The surface this binder covered was built from a helix, the loop leading into it and a neighbouring stretch of strand. It belonged to a DUF1508 domain-containing protein from Aquimarina, and the 78-residue minibinder lay against it mainly through its own second and third helices.

Target sequence: MFYIEKDQNDNYVFHLKSDDKHTIASSKPYSDLSAINKEIDYVAQNTNLDRIYERKTTKNGQFYFNILDQELQTAAASQLYNSKAGLENGIKAAKEFAKQHQIKKVF

Starting binder: MNISFDQLMRVIKRIFGSMSPADRDAVEIWKAIYEAAVSEGDEEKAQEAFEMLYSMAEDNAELQGLSLEDELAEVASQ

Backbone model:
Amino acid sequence: MFYIEKDQNDNYVFHLKSDDKHTIASSKPYSDLSAINKEIDYVAQNTNLDRIYERKTTKNGQFYFNILDQELQTAAASQLYNSKAGLENGIKAAKEFAKQHQIKKVF
Amino acid sequence: MNISFDQLMRVIKRIFGSMSPADRDAVEIWKAIYEAAVSEGDEEKAQEAFEMLYSMAEDNAELQGLSLEDELAEVASQ
Repeated sequence: MFYIEKDQNDNYVFHLKSDDKHTIASSKPYSDLSAINKEIDYVAQNTNLDRIYERKTTKNGQFYFNILDQELQTAAASQLYNSKAGLENGIKAAKEFAKQHQIKKVF
Repeated sequence: MNISFDQLMRVIKRIFGSMSPADRDAVEIWKAIYEAAVSEGDEEKAQEAFEMLYSMAEDNAELQGLSLEDELAEVASQ
């Protein structure tokens, strides 16, 4: 499920969530609601494709993933995991909840 | 070894406070998926979610210097 909210600068941000309490990944800010809705649609329609998930490791040995848009630029990023199992299971959770293609506006 | 969901969750509870926030969130997410799958009679999804929780327990126990198998054996003996 995707949550769209406005930030302090009147930009739009989406959060891919499993429920009200758990955020899997969060987007960069978008100035235009049409643009953020297009990104959500792309992610939801392509969530089964491994190629939209970019696995990253920090210098401190923590793991995160990016969700990529159609131009292979970062649309959203996960939190930092300490475990590889956390990373891989986070990606599978992203697939599980993005395929529902539901949008909730909290603005 | 035939490990029950309750036994696995008892071990996870012991190590939960030492996990990162994202690793804790991943545990809570897959626990909810398991419970919903069981409620719906979706045995394939329940088994998938159980395996995710098992892998989380194994990696996070190791990060804390523990053996998941030893911890599970201790819980199973209770």

Every structure here, and every gain, loss or tie, was estimated by computation rather than measured. Each round made one edit to the incumbent, the best design up to that point. Edited residues always belonged to the binder.

The first round tried Ala26→Val in the second helix, where alanine only grazed the target's Tyr81 and Gly86. With this edit, the binder was predicted to hold the target more firmly. Valine packed against Tyr81 and the target's Asn89, so its extra bulk may have filled some spare room, at least in this version of the binder. It became the incumbent.

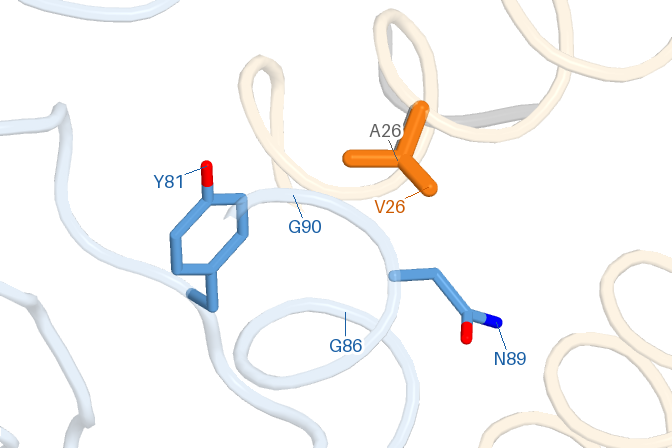
Ala26→Val beside target Tyr81, Gly86 and Asn89, with the old side chain gray, the new one orange and target residues blue. The close-ups each come from a single predicted structure, whose polar contacts are dashed; only those that persist from model to model count as bonds in the text.

Next came Asp23→Tyr, a turn earlier in that helix. The aspartate rested on the target's Tyr81 and hydrogen-bonded to Ser83 and the backbone of Asn82. The variant showed far poorer predicted binding and was dropped. The model could not place it on the target with confidence. A short carboxylate suits a loop offering hydrogen-bond donors, and a bulky ring probably could not stand in for it.

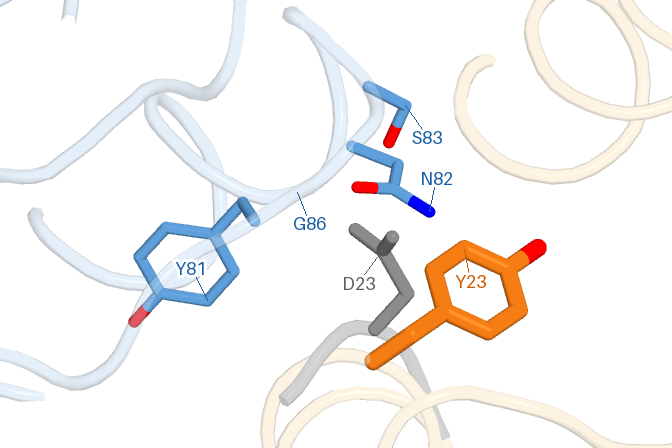
Asp23→Tyr, laid onto the earlier design's pose, near target Tyr81, Asn82 and Ser83.

Leu63→Asn changed a third-helix residue that leaned on the target's Asn82 and Ser83. The modelled hold was essentially unchanged, so leucine stayed. Asparagine replaced the packing with a hydrogen bond to the Asn82 backbone, apparently an even trade.

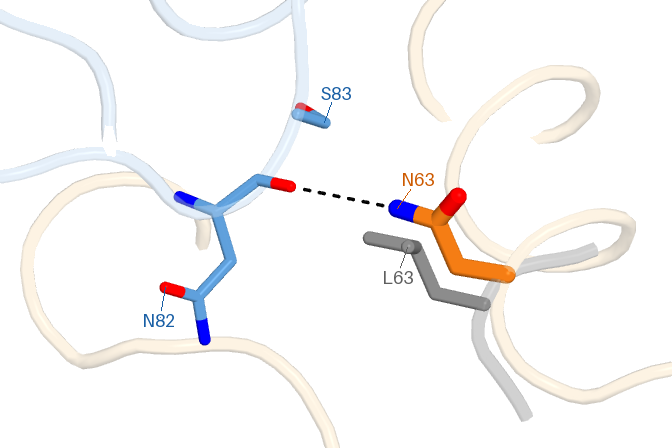
Leu63→Asn next to target Asn82 and Ser83.

Asn60→Asp altered another third-helix residue, one that hydrogen-bonded to the target's Ser83. The prediction came back much weaker, and the edit was discarded. Aspartate kept no stable contact with the target, and the binder's Leu63 lost its packing, although the binder's Ser18 gained a backbone hydrogen bond to target Asn82. Asparagine can donate a hydrogen bond where aspartate cannot, and the new charge may also have been unwelcome near the binder's Asp23 and Asp59.

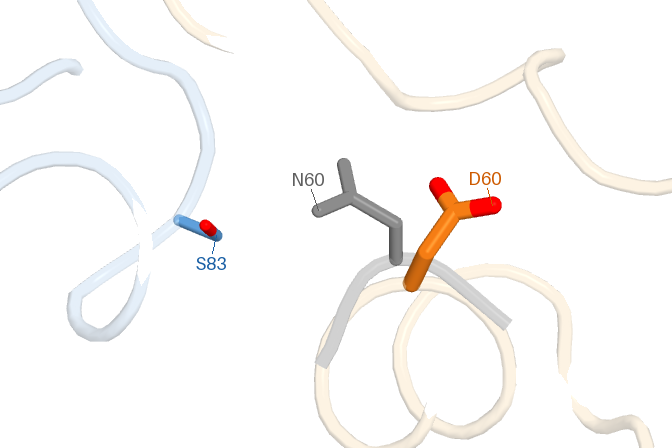
Asn60→Asp beside target Ser83.

Met52→Ala shortened a third-helix side chain that lay across the target's Asn89 and Lys92, while its backbone hydrogen-bonded to Asn89. This seemed to leave predicted affinity higher. Alanine kept only the backbone bond, and the binder's Lys45 came close to the like-charged target Lys99. Neither change looked like a gain, but removing a long side chain may have let the helices sit together more comfortably. The incumbent now carried Val26 and Ala52.

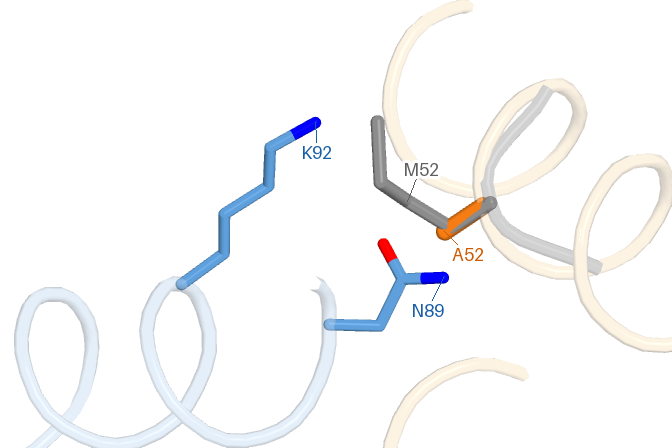
Met52→Ala opposite target Asn89 and Lys92.

Asp25→Gln returned to the second helix, where aspartate touched the target's His22 and hydrogen-bonded to Gln79. With glutamine, the modelled binder held on about as firmly, and the incumbent stood. The His22 contact remained and the hydrogen bond moved to the backbone of target Thr23, suggesting that one polar partner served as well as another.

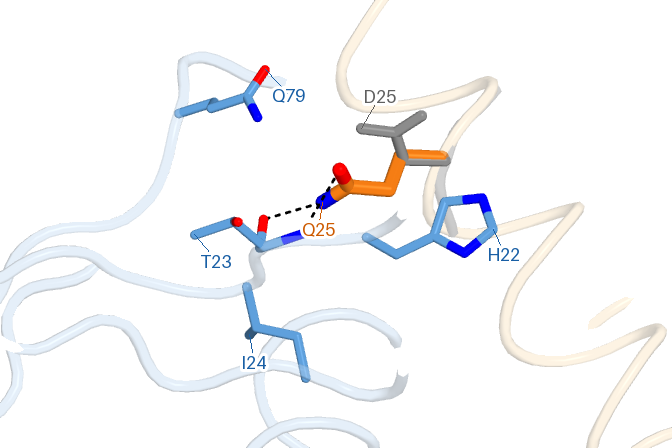
Asp25→Gln among target His22, Thr23 and Gln79.

Ile33→Val trimmed a carbon from the second-helix residue resting on the target's Phe97. The variant showed much the same computed binding and was not kept. Valine still reached the ring, which was probably all this hydrophobic contact required.

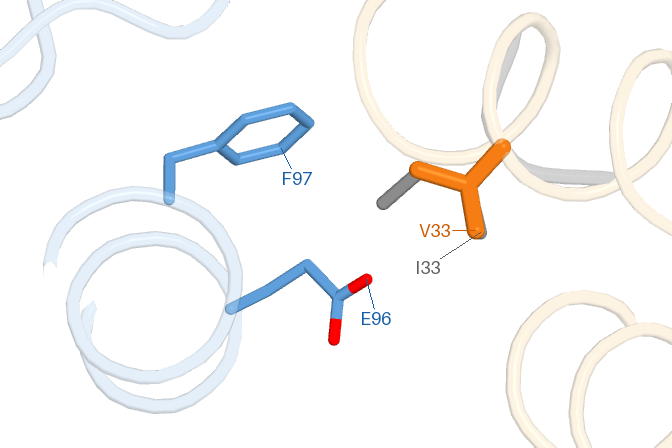
Ile33→Val near target Glu96 and Phe97.

Glu28→His replaced a second-helix glutamate that both packed against and hydrogen-bonded to the target's His22. The predicted hold barely moved, so glutamate remained. Histidine kept the packing without the hydrogen bond, implying that the bond had contributed little.

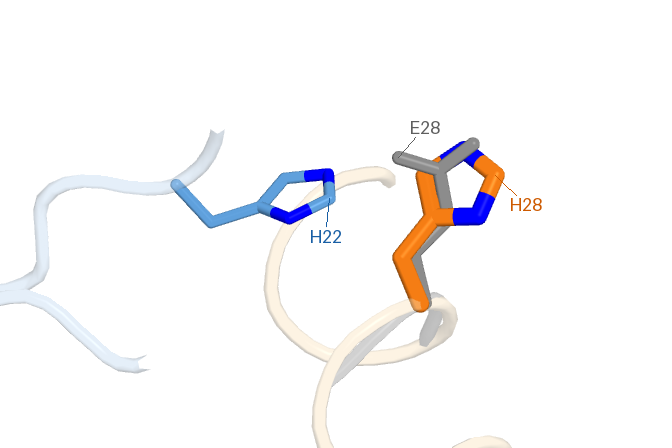
Glu28→His against target His22.

Val26→Ile enlarged the residue sitting on the target's Tyr81 and Asn89. The prediction was a tie, and valine kept its place. Isoleucine touched both and also reached target Gly90, so there seemed to be room for another carbon but no reward for it.

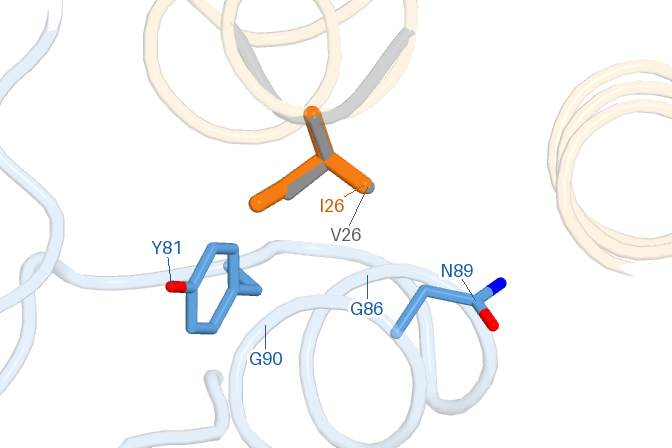
Val26→Ile among target Tyr81, Asn89 and Gly90.

Ala52→Glu put a charge where alanine offered only its backbone hydrogen bond to the target's Asn89. Predicted affinity came out lower, and the edit was set aside. Yet glutamate kept that bond, packed on Asn89 and formed a salt bridge with target Lys92, while the binder's Lys45 was no longer close to target Lys99. Methionine and glutamate had both made more contacts than alanine and both fared worse, pointing to a site that preferred a small residue. An exposed salt bridge often barely repays the water it displaces.

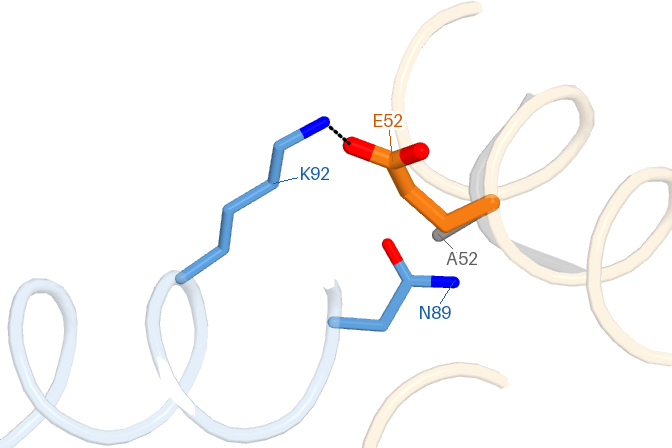
Ala52→Glu opposite target Asn89 and Lys92.

Val26→Ala restored the original residue, now alongside Ala52, in place of the valine that met the target's Tyr81 and Asn89. With this edit, the binder was expected to hold about as firmly, and Val26 stayed. Alanine again only brushed Tyr81 and Gly86, but the binder's Trp30 and Ala52 now packed on Asn89, though Ala52 lost its backbone bond. Those neighbours may have compensated, which would mean that valine's earlier advantage depended on having methionine at position 52.

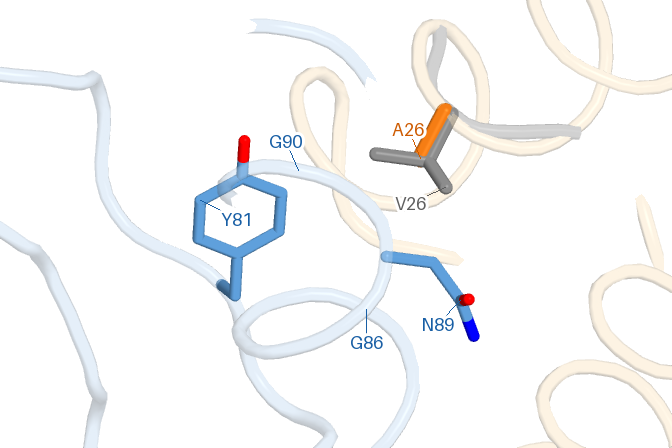
Val26→Ala near target Tyr81, Gly86 and Asn89.

Asp59→Asn removed a charge from the third helix, where aspartate touched the target's Ala85 and hydrogen-bonded to its backbone. The variant showed similar predicted binding and was passed over. Asparagine kept those contacts, adding packing on target Ser83 and a bond to the Lys84 backbone. Accepting a hydrogen bond at the start of the target's helix probably mattered more than carrying a charge.

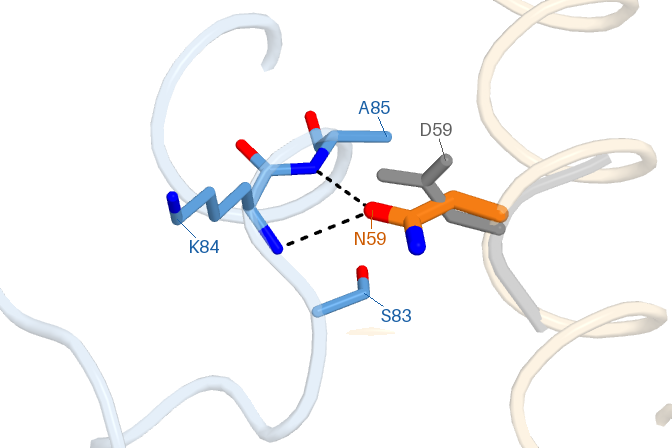
Asp59→Asn beside target Ser83, Lys84 and Ala85.

Ser20→Asp fell in the loop before the second helix, where serine touched the target's Asn82. The modelled hold was weaker, so serine was retained. Aspartate gained a hydrogen bond to Asn82, but the binder lost the bonds from its Glu28 to target His22 and its Asn60 to target Ser83, along with Trp30's packing on target Ala93. The local gain seems to have pulled the wider interface out of line.

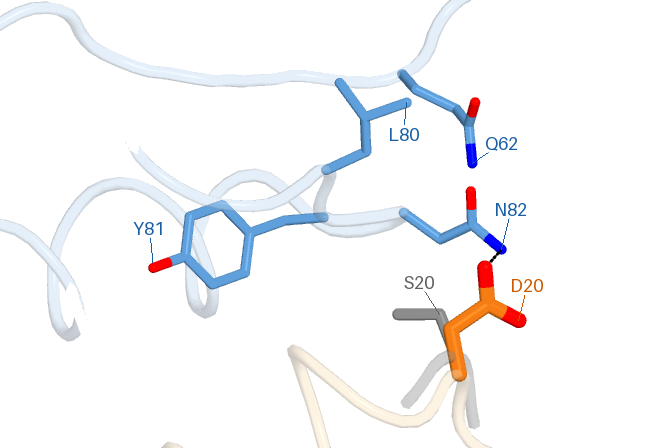
Ser20→Asp near target Tyr81 and Asn82.

Met56→Gln made a polar residue of the third-helix methionine covering the target's Ala85, Gly86 and Asn89. The prediction was level with the incumbent, which stayed. Glutamine hydrogen-bonded to Asn89 and the Gly86 backbone, while the binder's Asp23 lost its bond to the target's Ser83 backbone. The new bonds apparently balanced what was given up.

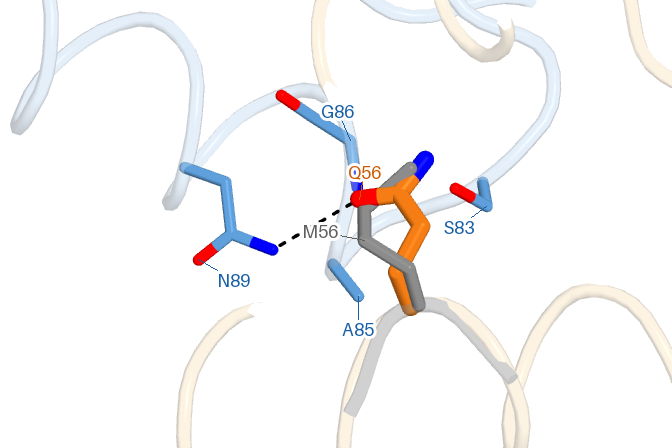
Met56→Gln over target Ala85, Gly86 and Asn89.

Ile33→Leu reshaped the side chain against the target's Phe97. It appeared to leave predicted affinity where it was, and isoleucine remained. Leucine touched target Glu96 as well as Phe97. All three branched hydrophobic residues had now performed alike, so exact shape seemed unimportant here.

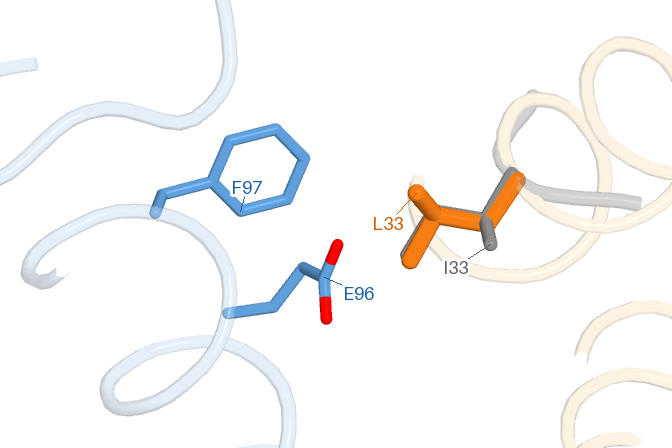
Ile33→Leu against target Glu96 and Phe97.

Asp25→Arg reversed the charge of the residue contacting the target's His22 and Gln79. With arginine, the binder held less firmly in the model, and the edit was rejected. Both contacts survived, and the binder's Lys45 was no longer near target Lys99, so the contacts did not explain the loss. Since neutral glutamine had been tolerated, arginine's positive charge or greater length may have been responsible.

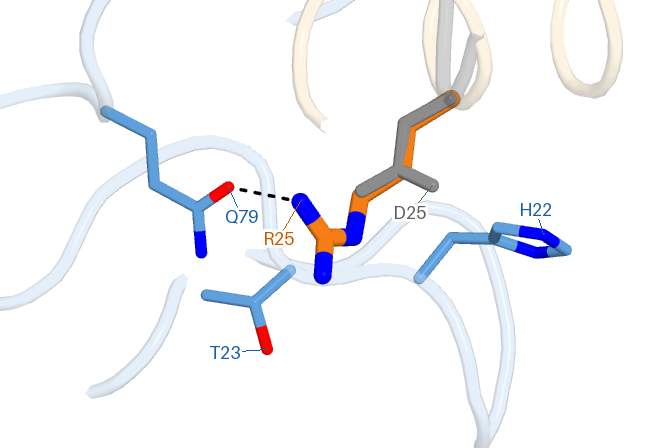
Asp25→Arg among target His22, Thr23 and Gln79.

Leu63→Met offered a more flexible side chain in place of the leucine on the target's Asn82 and Ser83. The variant showed no real change in computed binding and was not adopted. Methionine packed on the same pair. Together with the asparagine result, this suggested a forgiving position.

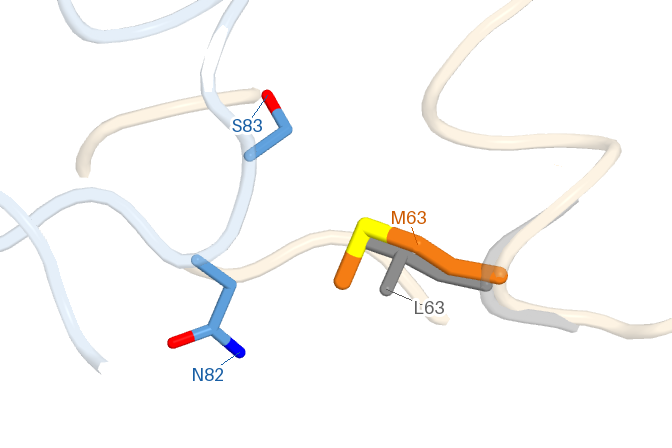
Leu63→Met next to target Asn82 and Ser83.

Ile29→Trp enlarged a second-helix residue that packed against the target's Ser18 and His22. The predicted hold was far weaker, and isoleucine stayed. Tryptophan hydrogen-bonded to target Ser18 and reached Ile24, Ala93 and Phe97, but it left His22, and the binder's Ile33 lost contact with Phe97. The large ring probably wedged into the space between strand and helix at its neighbour's expense.

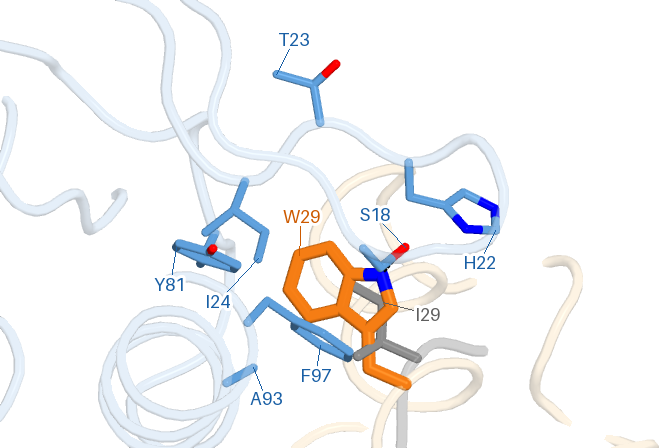
Ile29→Trp among target Ser18, His22, Ile24, Ala93 and Phe97.

The best design overall carried Ala26→Val and Met52→Ala. Its predicted binding was far better than the starting design's, and its interface was modelled with confidence.

Final binder: MNISFDQLMRVIKRIFGSMSPADRDVVEIWKAIYEAAVSEGDEEKAQEAFEALYSMAEDNAELQGLSLEDELAEVASQ

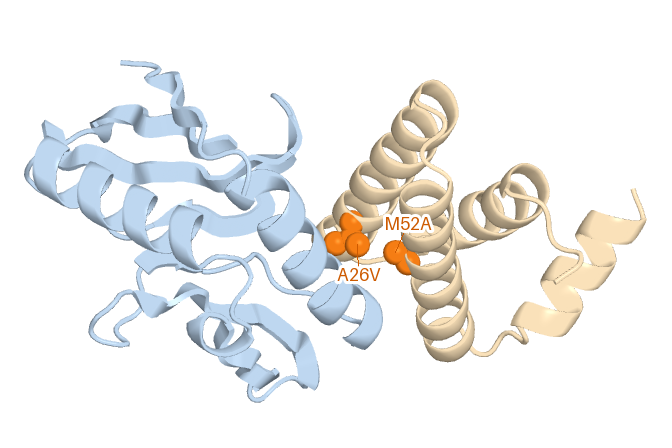
The final complex, with the target pale blue, the binder pale orange and the side chains that differ from the start as orange spheres.

For this target, the predictions favored short polar side chains around its Tyr81–Ser83 loop, above all the binder's Asp23 and Asn60, with serine preferred to aspartate at position 20. Against the target's helix, they favored a small residue at binder position 52, a hydrogen-bond acceptor at 59 and a branched hydrophobic residue at 33. Isoleucine suited position 29, facing the strand. Once Ala52 was present, position 26 took alanine, valine or isoleucine, and positions 28, 56 and 63 also tolerated the substitutes tried. The binder's Trp30, Ser55 and Lys45 contacted the target's helix too, the last through a salt bridge to Glu96, but were never tested.

The models disfavored large rings at binder positions 23 and 29, aspartate at 20 or 60, arginine at 25 and long side chains at 52. They favored side chains that fitted without disturbing their neighbours over those that simply made more contacts.